# Editing an antibody Fv against a Paenibacillaceae N-acetyltransferase

The antibody covers a surface of this N-acetyltransferase that has two main parts. One is a stretch of helix and loop where acidic side chains sit among leucines, an isoleucine and an alanine. The other is a set of strands displaying a tyrosine, a phenylalanine and charges of both signs.

Target sequence: MEIIRVTTDEQLKECLSVRKEVFVDEQNVPLELEIDELDASHQSGHHFLIREGGKAIAAARWKPYEENRAKLQRIAVLKSSRGTGLGSVLVQAMEAQAKELGYTGAVLDAQCQAEPFYKKIGYETIPGEPFDDAGILHVRMVKPL

Starting Fv: VH: QVQLQESGPGLVKPSETLSLTCTVSGFDVTKAAVHWVRQAPGKGLEWLGVIYLGEYTSYNTPFTSRLTISVDTSKNQFSLKLSSVTAADTAVYYCARSDDKIFDHWGQGTLVTVSS VL: EIVLTQSPDFQSVTPKEKVTITCRASQSVFPDLHWYQQKPDQSPKLLIKHAKTLESGIPSRFSGSGSGTDFTLTINSLEAEDAATYYCQQSLKHRLTFGQGTKLEIK

Modelled complex:
Amino acid sequence: MEIIRVTTDEQLKECLSVRKEVFVDEQNVPLELEIDELDASHQSGHHFLIREGGKAIAAARWKPYEENRAKLQRIAVLKSSRGTGLGSVLVQAMEAQAKELGYTGAVLDAQCQAEPFYKKIGYETIPGEPFDDAGILHVRMVKPL
Amino acid sequence: QVQLQESGPGLVKPSETLSLTCTVSGFDVTKAAVHWVRQAPGKGLEWLGVIYLGEYTSYNTPFTSRLTISVDTSKNQFSLKLSSVTAADTAVYYCARSDDKIFDHWGQGTLVTVSS
Amino acid sequence: EIVLTQSPDFQSVTPKEKVTITCRASQSVFPDLHWYQQKPDQSPKLLIKHAKTLESGIPSRFSGSGSGTDFTLTINSLEAEDAATYYCQQSLKHRLTFGQGTKLEIK
């Protein structure tokens, strides 16, 4: 298992391939809603890739956000590789990079069904009602770094 | 420095196609998010749609059948085409660049009147 | 669709007064709520992003606050040049929406 802080556009293409399979093909998110300006090049965002046996199996990214926080986004694990802890590996890798760069917290918008997972790795839900995004309820969660 | 400027005809007849261009400078059109927003006289702002990375388009729901947003990368020009216009489409039309879906740079706007 | 409702629609104001404009969202959008100023015959200008962060070059008399569904733009010690229409905008959902606007006029 290889955990990669993305530094090339070829690695970014692998990230986008994993995200397309999970969000577009599996979850039916329209491609034009999945892609944005942070995907323009490996320098446009902070992308992470996991490979196993040379095959890309998980991807995620983060960006600078308000209150000196890193906002974690697009956390995708191929269906065949779920249940092996790769989601927590991606999150921890992003938190480590953000902390190295001087960020003091992390924030994410979790699908409500994933809230227990993020609580186990130190996230807390902020006060407020769940919100709908693409037909799925989400909660905002935060963690000190 | 980032600049956007709209241009096109001031008058369009009902049932015809409204066609506008937005000429930009100071950023790479293939790595950007550029939107169109309009404002009917005396009314508020209405988001029409966006093109990401010179390729990926998303349109506001009421306009999906009539609106086309595109880019000519060789000319640094974005285009808006709105078909089958009526008087309700009379507005000032803006192009705007976004960062994280926040409009940080706007063109000056161009008024389009739909009238016979 | 997220509907943003501003209050008031219109306010006649006196220089040096404190002015408060509100924006209420139909669902929680905090902190993805932004404020713009539009002077007559001009394009909108970004004032505040993410509810409370002042954009570079904007005077410190402008401030933003809010939580959940309720947001406020405050102008401390209004100046004559602040006569304009003010809009809130949410970016939580892909379909971007604006409030209907609040027009400030100087007495």

Every structure and every change in binding here comes from computation, not measurement. Antibody residues carry HC (heavy chain) or LC (light chain), and residues without a prefix belong to the target. Numbering runs sequentially along each chain rather than following an antibody scheme. Each round edits the best design so far and is judged against it.

## Round 1: HC L53Y

The predicted grip of the HC L53Y variant on the target loosens sharply. In the starting design, HC Leu53 in CDR-H2 rests against the target's Asp36, Glu37 and Ala40. A tyrosine ring may be too bulky there, although the variant yields no reliable bound structure to confirm this. The edit is dropped.

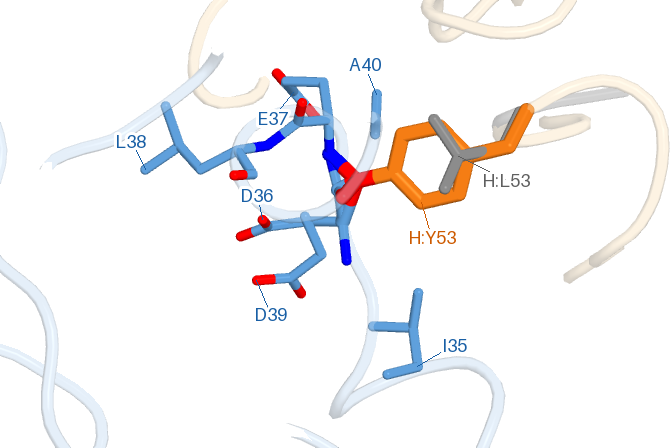
HC L53Y beside Asp36, Glu37 and Ala40, with the old side chain gray, the new one orange and target residues blue. The close-ups each come from a single predicted structure, whose polar contacts are dashed; the text goes by what most predictions agree on, which may be fewer bonds.

## Round 2: HC L53N + LC T53K

What HC L53N + LC T53K does to predicted binding is strengthen it greatly. HC Asn53 keeps the contact with Ala40 and adds a hydrogen bond to the backbone of Asp36, suggesting that a small amide suits this polar spot.

In CDR-L2, LC Lys53 lies against Glu66, giving up the threonine's hydrogen bond but bringing a complementary charge. Elsewhere, LC Lys52 loses its salt bridge to Glu67, and LC Lys93 its packing against Asp132. Neither edit can take sole credit, and both are carried forward.

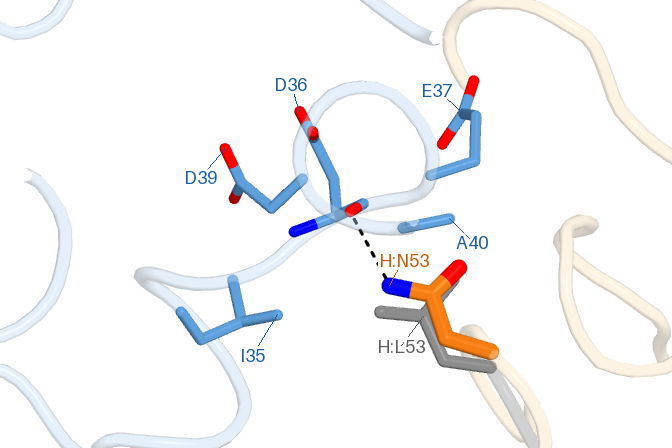
HC L53N with the target's Asp36, Glu37 and Ala40.

## Round 3: HC A33D + HC Y52V + LC K53T

Binding after HC A33D + HC Y52V + LC K53T is predicted to be much reduced. Beforehand, HC Ala33 touches Glu37, HC Tyr52 touches Asp36 and LC Lys53 touches Glu66. The variant cannot be placed with confidence. Plausible costs include an acid beside Glu37, the loss of a broad ring and the removal of a positive charge. None of the edits is kept.

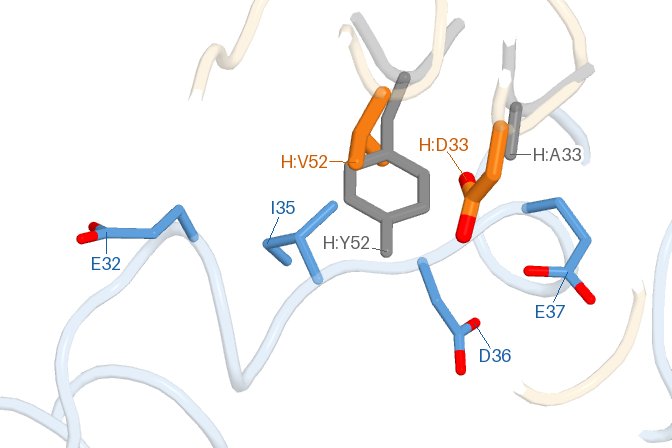
HC Y52V and HC A33D near the target's Asp36 and Glu37.

## Round 4: HC K31E + HC N53L

The modelled grip of the HC K31E + HC N53L variant slackens greatly, and it is set aside. HC Lys31 in CDR-H1 and HC Asn53 both meet Ala40 before the change, while the new contacts are uncertain. A leucine side chain cannot hydrogen-bond to the Asp36 backbone, which may matter, but this round does not separate that from the charge reversal.

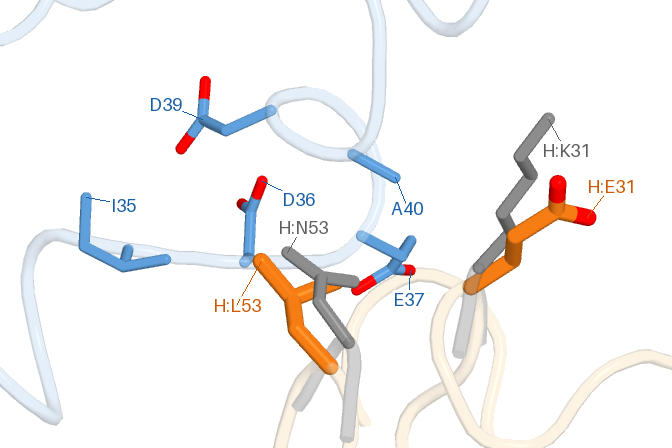
HC N53L and HC K31E near the target's Asp36 and Ala40.

## Round 5: HC Y56R + HC D99N + LC H94G

The computed effect of HC Y56R + HC D99N + LC H94G is to weaken binding severely. In the best design so far, HC Tyr56 covers Leu31 and Ile35, while LC His94 leans on Leu33 and hydrogen-bonds to its backbone. HC Asp99 sits near the like-charged Glu37, so neutralizing it could help, but losses at the other two sites may outweigh any relief. No dependable complex emerges, and the edits are discarded.

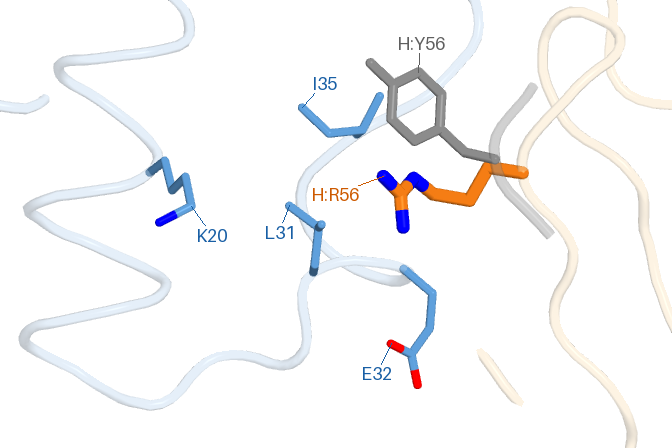
HC Y56R with the target's Leu31, Glu32 and Ile35.

## Round 6: HC K31Y + HC A32P + LC S28G

Predicted binding after HC K31Y + HC A32P + LC S28G falls steeply, so the edits are left behind. HC Lys31 originally contacts Ala40, while HC Ala32 only grazes Glu37 and LC Ser28 brushes Pro130 and Phe131. The variant's placement is unresolved. Proline restricts a backbone and glycine frees it, so altered loop shapes are one possible cause.

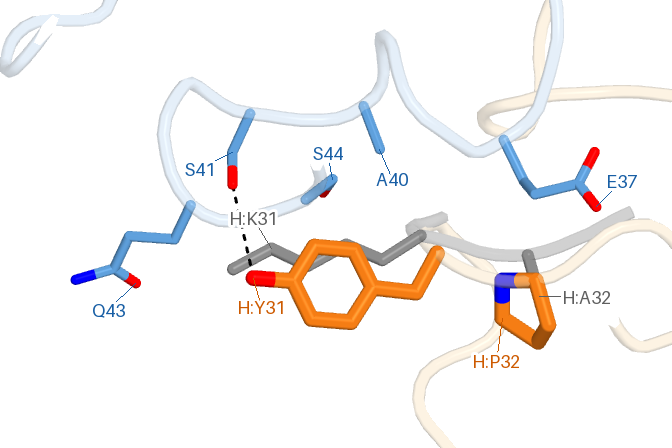
HC K31Y and HC A32P near the target's Glu37, Ala40 and Ser41.

## Round 7: HC S98Y + LC H94F

The HC S98Y + LC H94F variant is expected to hold the target far more loosely, and it is not kept. HC Ser98 in CDR-H3 hardly reaches Glu37, and there may be no room for a tyrosine. Phenylalanine keeps a ring in place of LC His94 but lacks nitrogens that could bond to the Leu33 backbone. Without a trustworthy bound structure, both explanations remain conjecture.

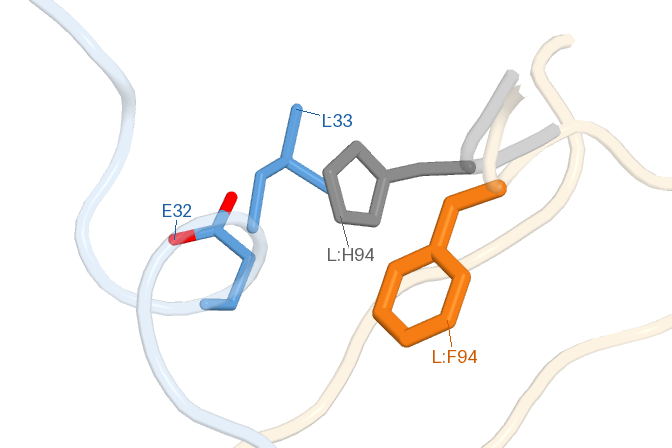
LC H94F by the target's Glu32 and Leu33, with the variant laid onto the earlier design's pose.

## Round 8: HC S58E + LC S28K + LC F30Y

What HC S58E + LC S28K + LC F30Y does to modelled binding is weaken it greatly. HC Ser58 sits against Glu32, so a glutamate there could be repelled. LC Ser28 and LC Phe30, both in CDR-L1, only skim Phe131 beforehand. The new arrangement is too uncertain to single out a cause, and all three edits are dropped.

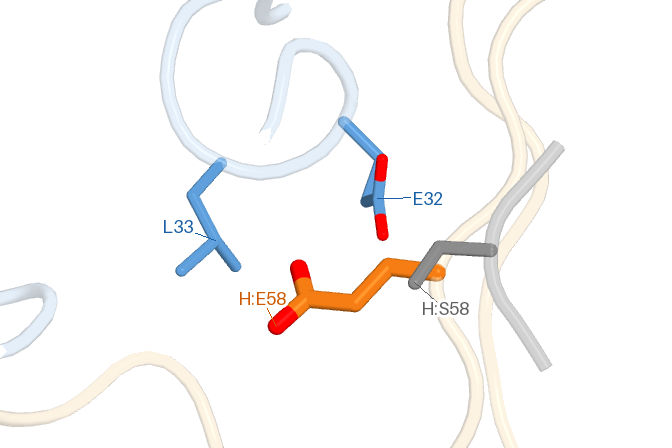
HC S58E with the target's Glu32 and Leu33.

## Round 9: HC N53L + LC K93R

Binding after HC N53L + LC K93R is computed to be far weaker. LC Lys93 makes only glancing contact with Asp133, whereas LC Arg93 engages Asp132 through packing, a salt bridge and a backbone hydrogen bond. HC Leu53 touches Asp39 and Ala40 but forfeits the bond to the Asp36 backbone. That loss may outweigh the arginine's gains, in keeping with round 4. Neither edit is retained.

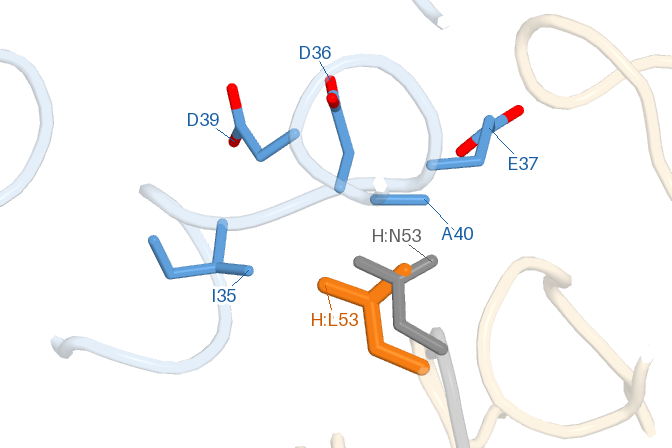
HC N53L near the target's Asp36, Asp39 and Ala40.

## Round 10: HC Y56R

The predicted grip of the HC Y56R variant loosens drastically, and the edit is rejected. Tested apart from its round 5 companions, it again leaves the binding position unclear. The likely reason is that Leu31 and Ile35 form a nonpolar patch, which suits the ring of HC Tyr56 better than a flexible, charged arginine.

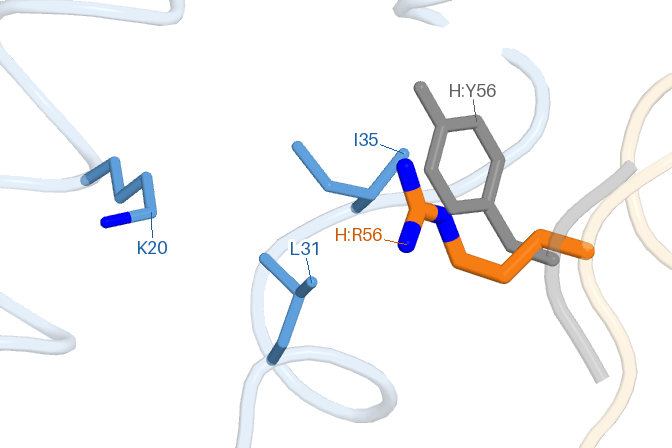
HC Y56R with the target's Lys20, Leu31 and Ile35.

## Round 11: LC F30V

What LC F30V does to predicted binding is strengthen it. LC Phe30 scarcely meets Phe131, whereas LC Val30 settles against both Phe131 and Arg140. Across the interface, HC Ser58 eases away from Glu32. Closer seating of CDR-L1 on the strands may explain the gain, and the edit is carried forward.

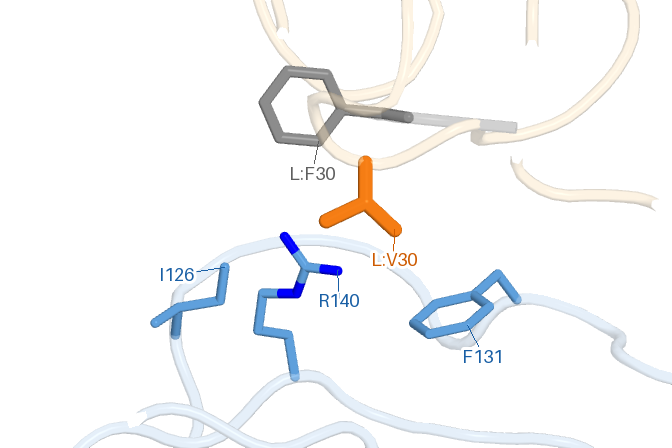
LC F30V with the target's Ile126, Phe131 and Arg140.

## Round 12: HC S58Y + LC V30F + LC L92F

Binding after HC S58Y + LC V30F + LC L92F is predicted to improve. HC Tyr58 lies against Glu32 and Leu33, which the serine only brushes. LC Phe92 in CDR-L3 keeps the leucine's contact with Phe131, now between two aromatic rings. The restored LC Phe30 reaches Phe131 and Arg140 as valine does, so that contact does not require a small residue.

Nearby, LC Pro31 shifts from Arg140 to Tyr65, LC Asp32 adds packing against Tyr65, and LC Lys93 bonds to the Asp132 backbone. LC His50 draws away from Tyr65, and LC Lys53 from Glu66. Broader aromatic coverage may be responsible, though no edit is isolated. This becomes the best design so far.

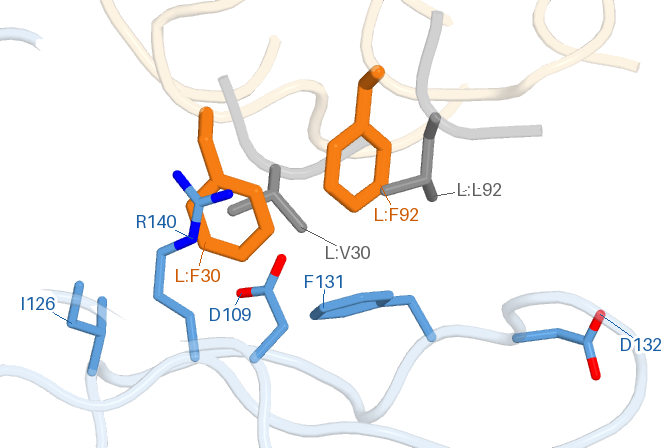
LC V30F and LC L92F near the target's Phe131, Asp132 and Arg140.

## Round 13: HC K31H + HC Y52H + LC D32Y

The modelled grip of the HC K31H + HC Y52H + LC D32Y variant loosens greatly. HC His31 and HC His52 preserve the contacts with Ala40 and Asp36, respectively. LC Tyr32 hydrogen-bonds to Asp109 and Arg140 but abandons the aspartate's hold on Tyr65. LC Pro31 also leaves Tyr65, and LC Phe30 loses Phe131 and Arg140. This rearrangement of CDR-L1 may cost more than the new contacts return. The edits are dropped.

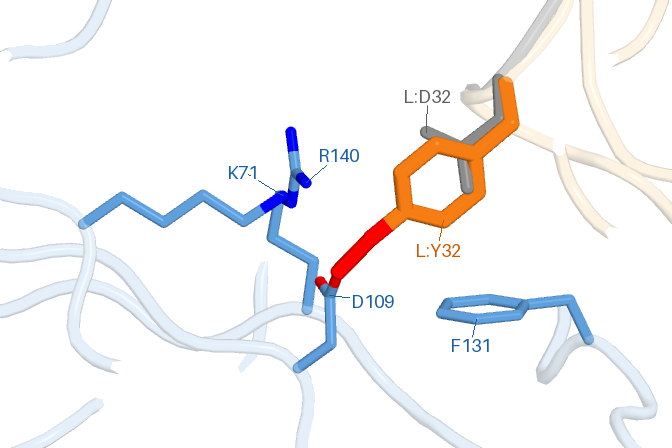
LC D32Y near the target's Asp109, Phe131 and Arg140, with the old binder laid onto the new pose.

## Round 14: HC K31E

HC K31E leaves predicted binding about as it is, and is not adopted. HC Glu31 rests on Ala40 just as the lysine does, so charge seems to matter little here. Although the background differs, this points toward HC N53L as the likelier problem in round 4.

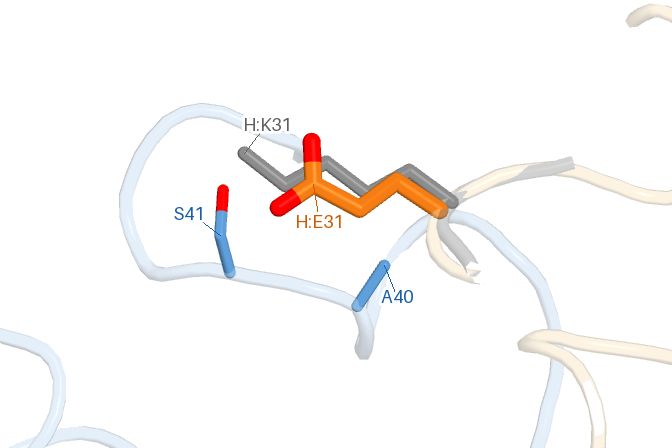
HC K31E with the target's Ala40 and Ser41.

## Round 15: HC A32S

Computed binding after HC A32S is essentially unchanged. HC Ser32, like the alanine, only grazes Glu37, and a new contact between HC Lys31 and Ser41 brings no evident benefit. The edit is not kept.

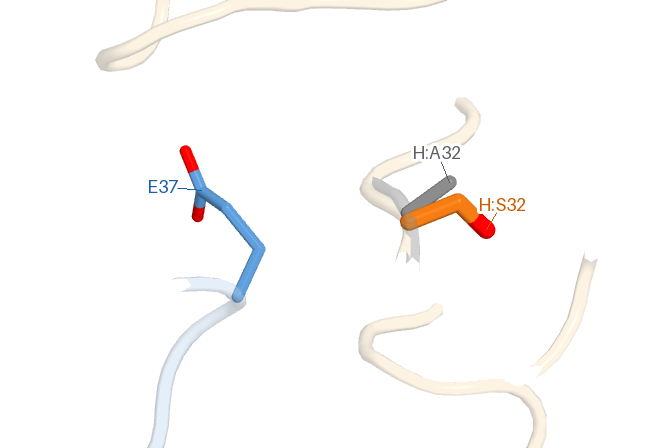
HC A32S beside the target's Glu37.

## The final design

The best design overall comes from round 12 and is predicted to bind far better than the start, with a confidently modelled interface. It carries HC L53N + HC S58Y + LC T53K + LC L92F.

Final Fv: VH: QVQLQESGPGLVKPSETLSLTCTVSGFDVTKAAVHWVRQAPGKGLEWLGVIYNGEYTYYNTPFTSRLTISVDTSKNQFSLKLSSVTAADTAVYYCARSDDKIFDHWGQGTLVTVSS VL: EIVLTQSPDFQSVTPKEKVTITCRASQSVFPDLHWYQQKPDQSPKLLIKHAKKLESGIPSRFSGSGSGTDFTLTINSLEAEDAATYYCQQSFKHRLTFGQGTKLEIK

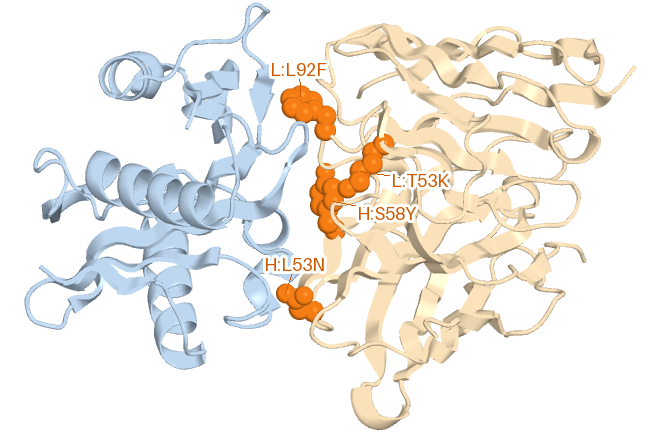
The whole final complex, with the target pale blue, the binder pale orange and side chains that differ from the start as orange spheres.

## What this target wants from a binder

Along the helix and loop, the predictions favor an aromatic CDR-H2 with a small polar anchor. HC Tyr56 covers Leu31 and Ile35, HC Tyr58 meets Glu32 and Leu33, HC Tyr52 rests on Asp36, and HC Asn53 bonds to the Asp36 backbone. HC Asp100, never varied, supplies a salt bridge to Lys63.

On the strands, they favor nonpolar side chains at LC positions 30 and 92 against Phe131, with LC Pro31 and LC Asp32 holding Tyr65. Polar residues complete the site: LC His50 bonds to Glu66, LC Lys93 to the Asp132 backbone and LC His94 to Asp133.

The clearest things to avoid are tyrosine at HC position 53 and arginine at HC position 56, each predicted to weaken binding greatly on its own. Combined edits argue less directly against leucine at HC position 53, new acids facing Glu32 or Glu37, and replacing HC Tyr52, LC Asp32 or LC His94.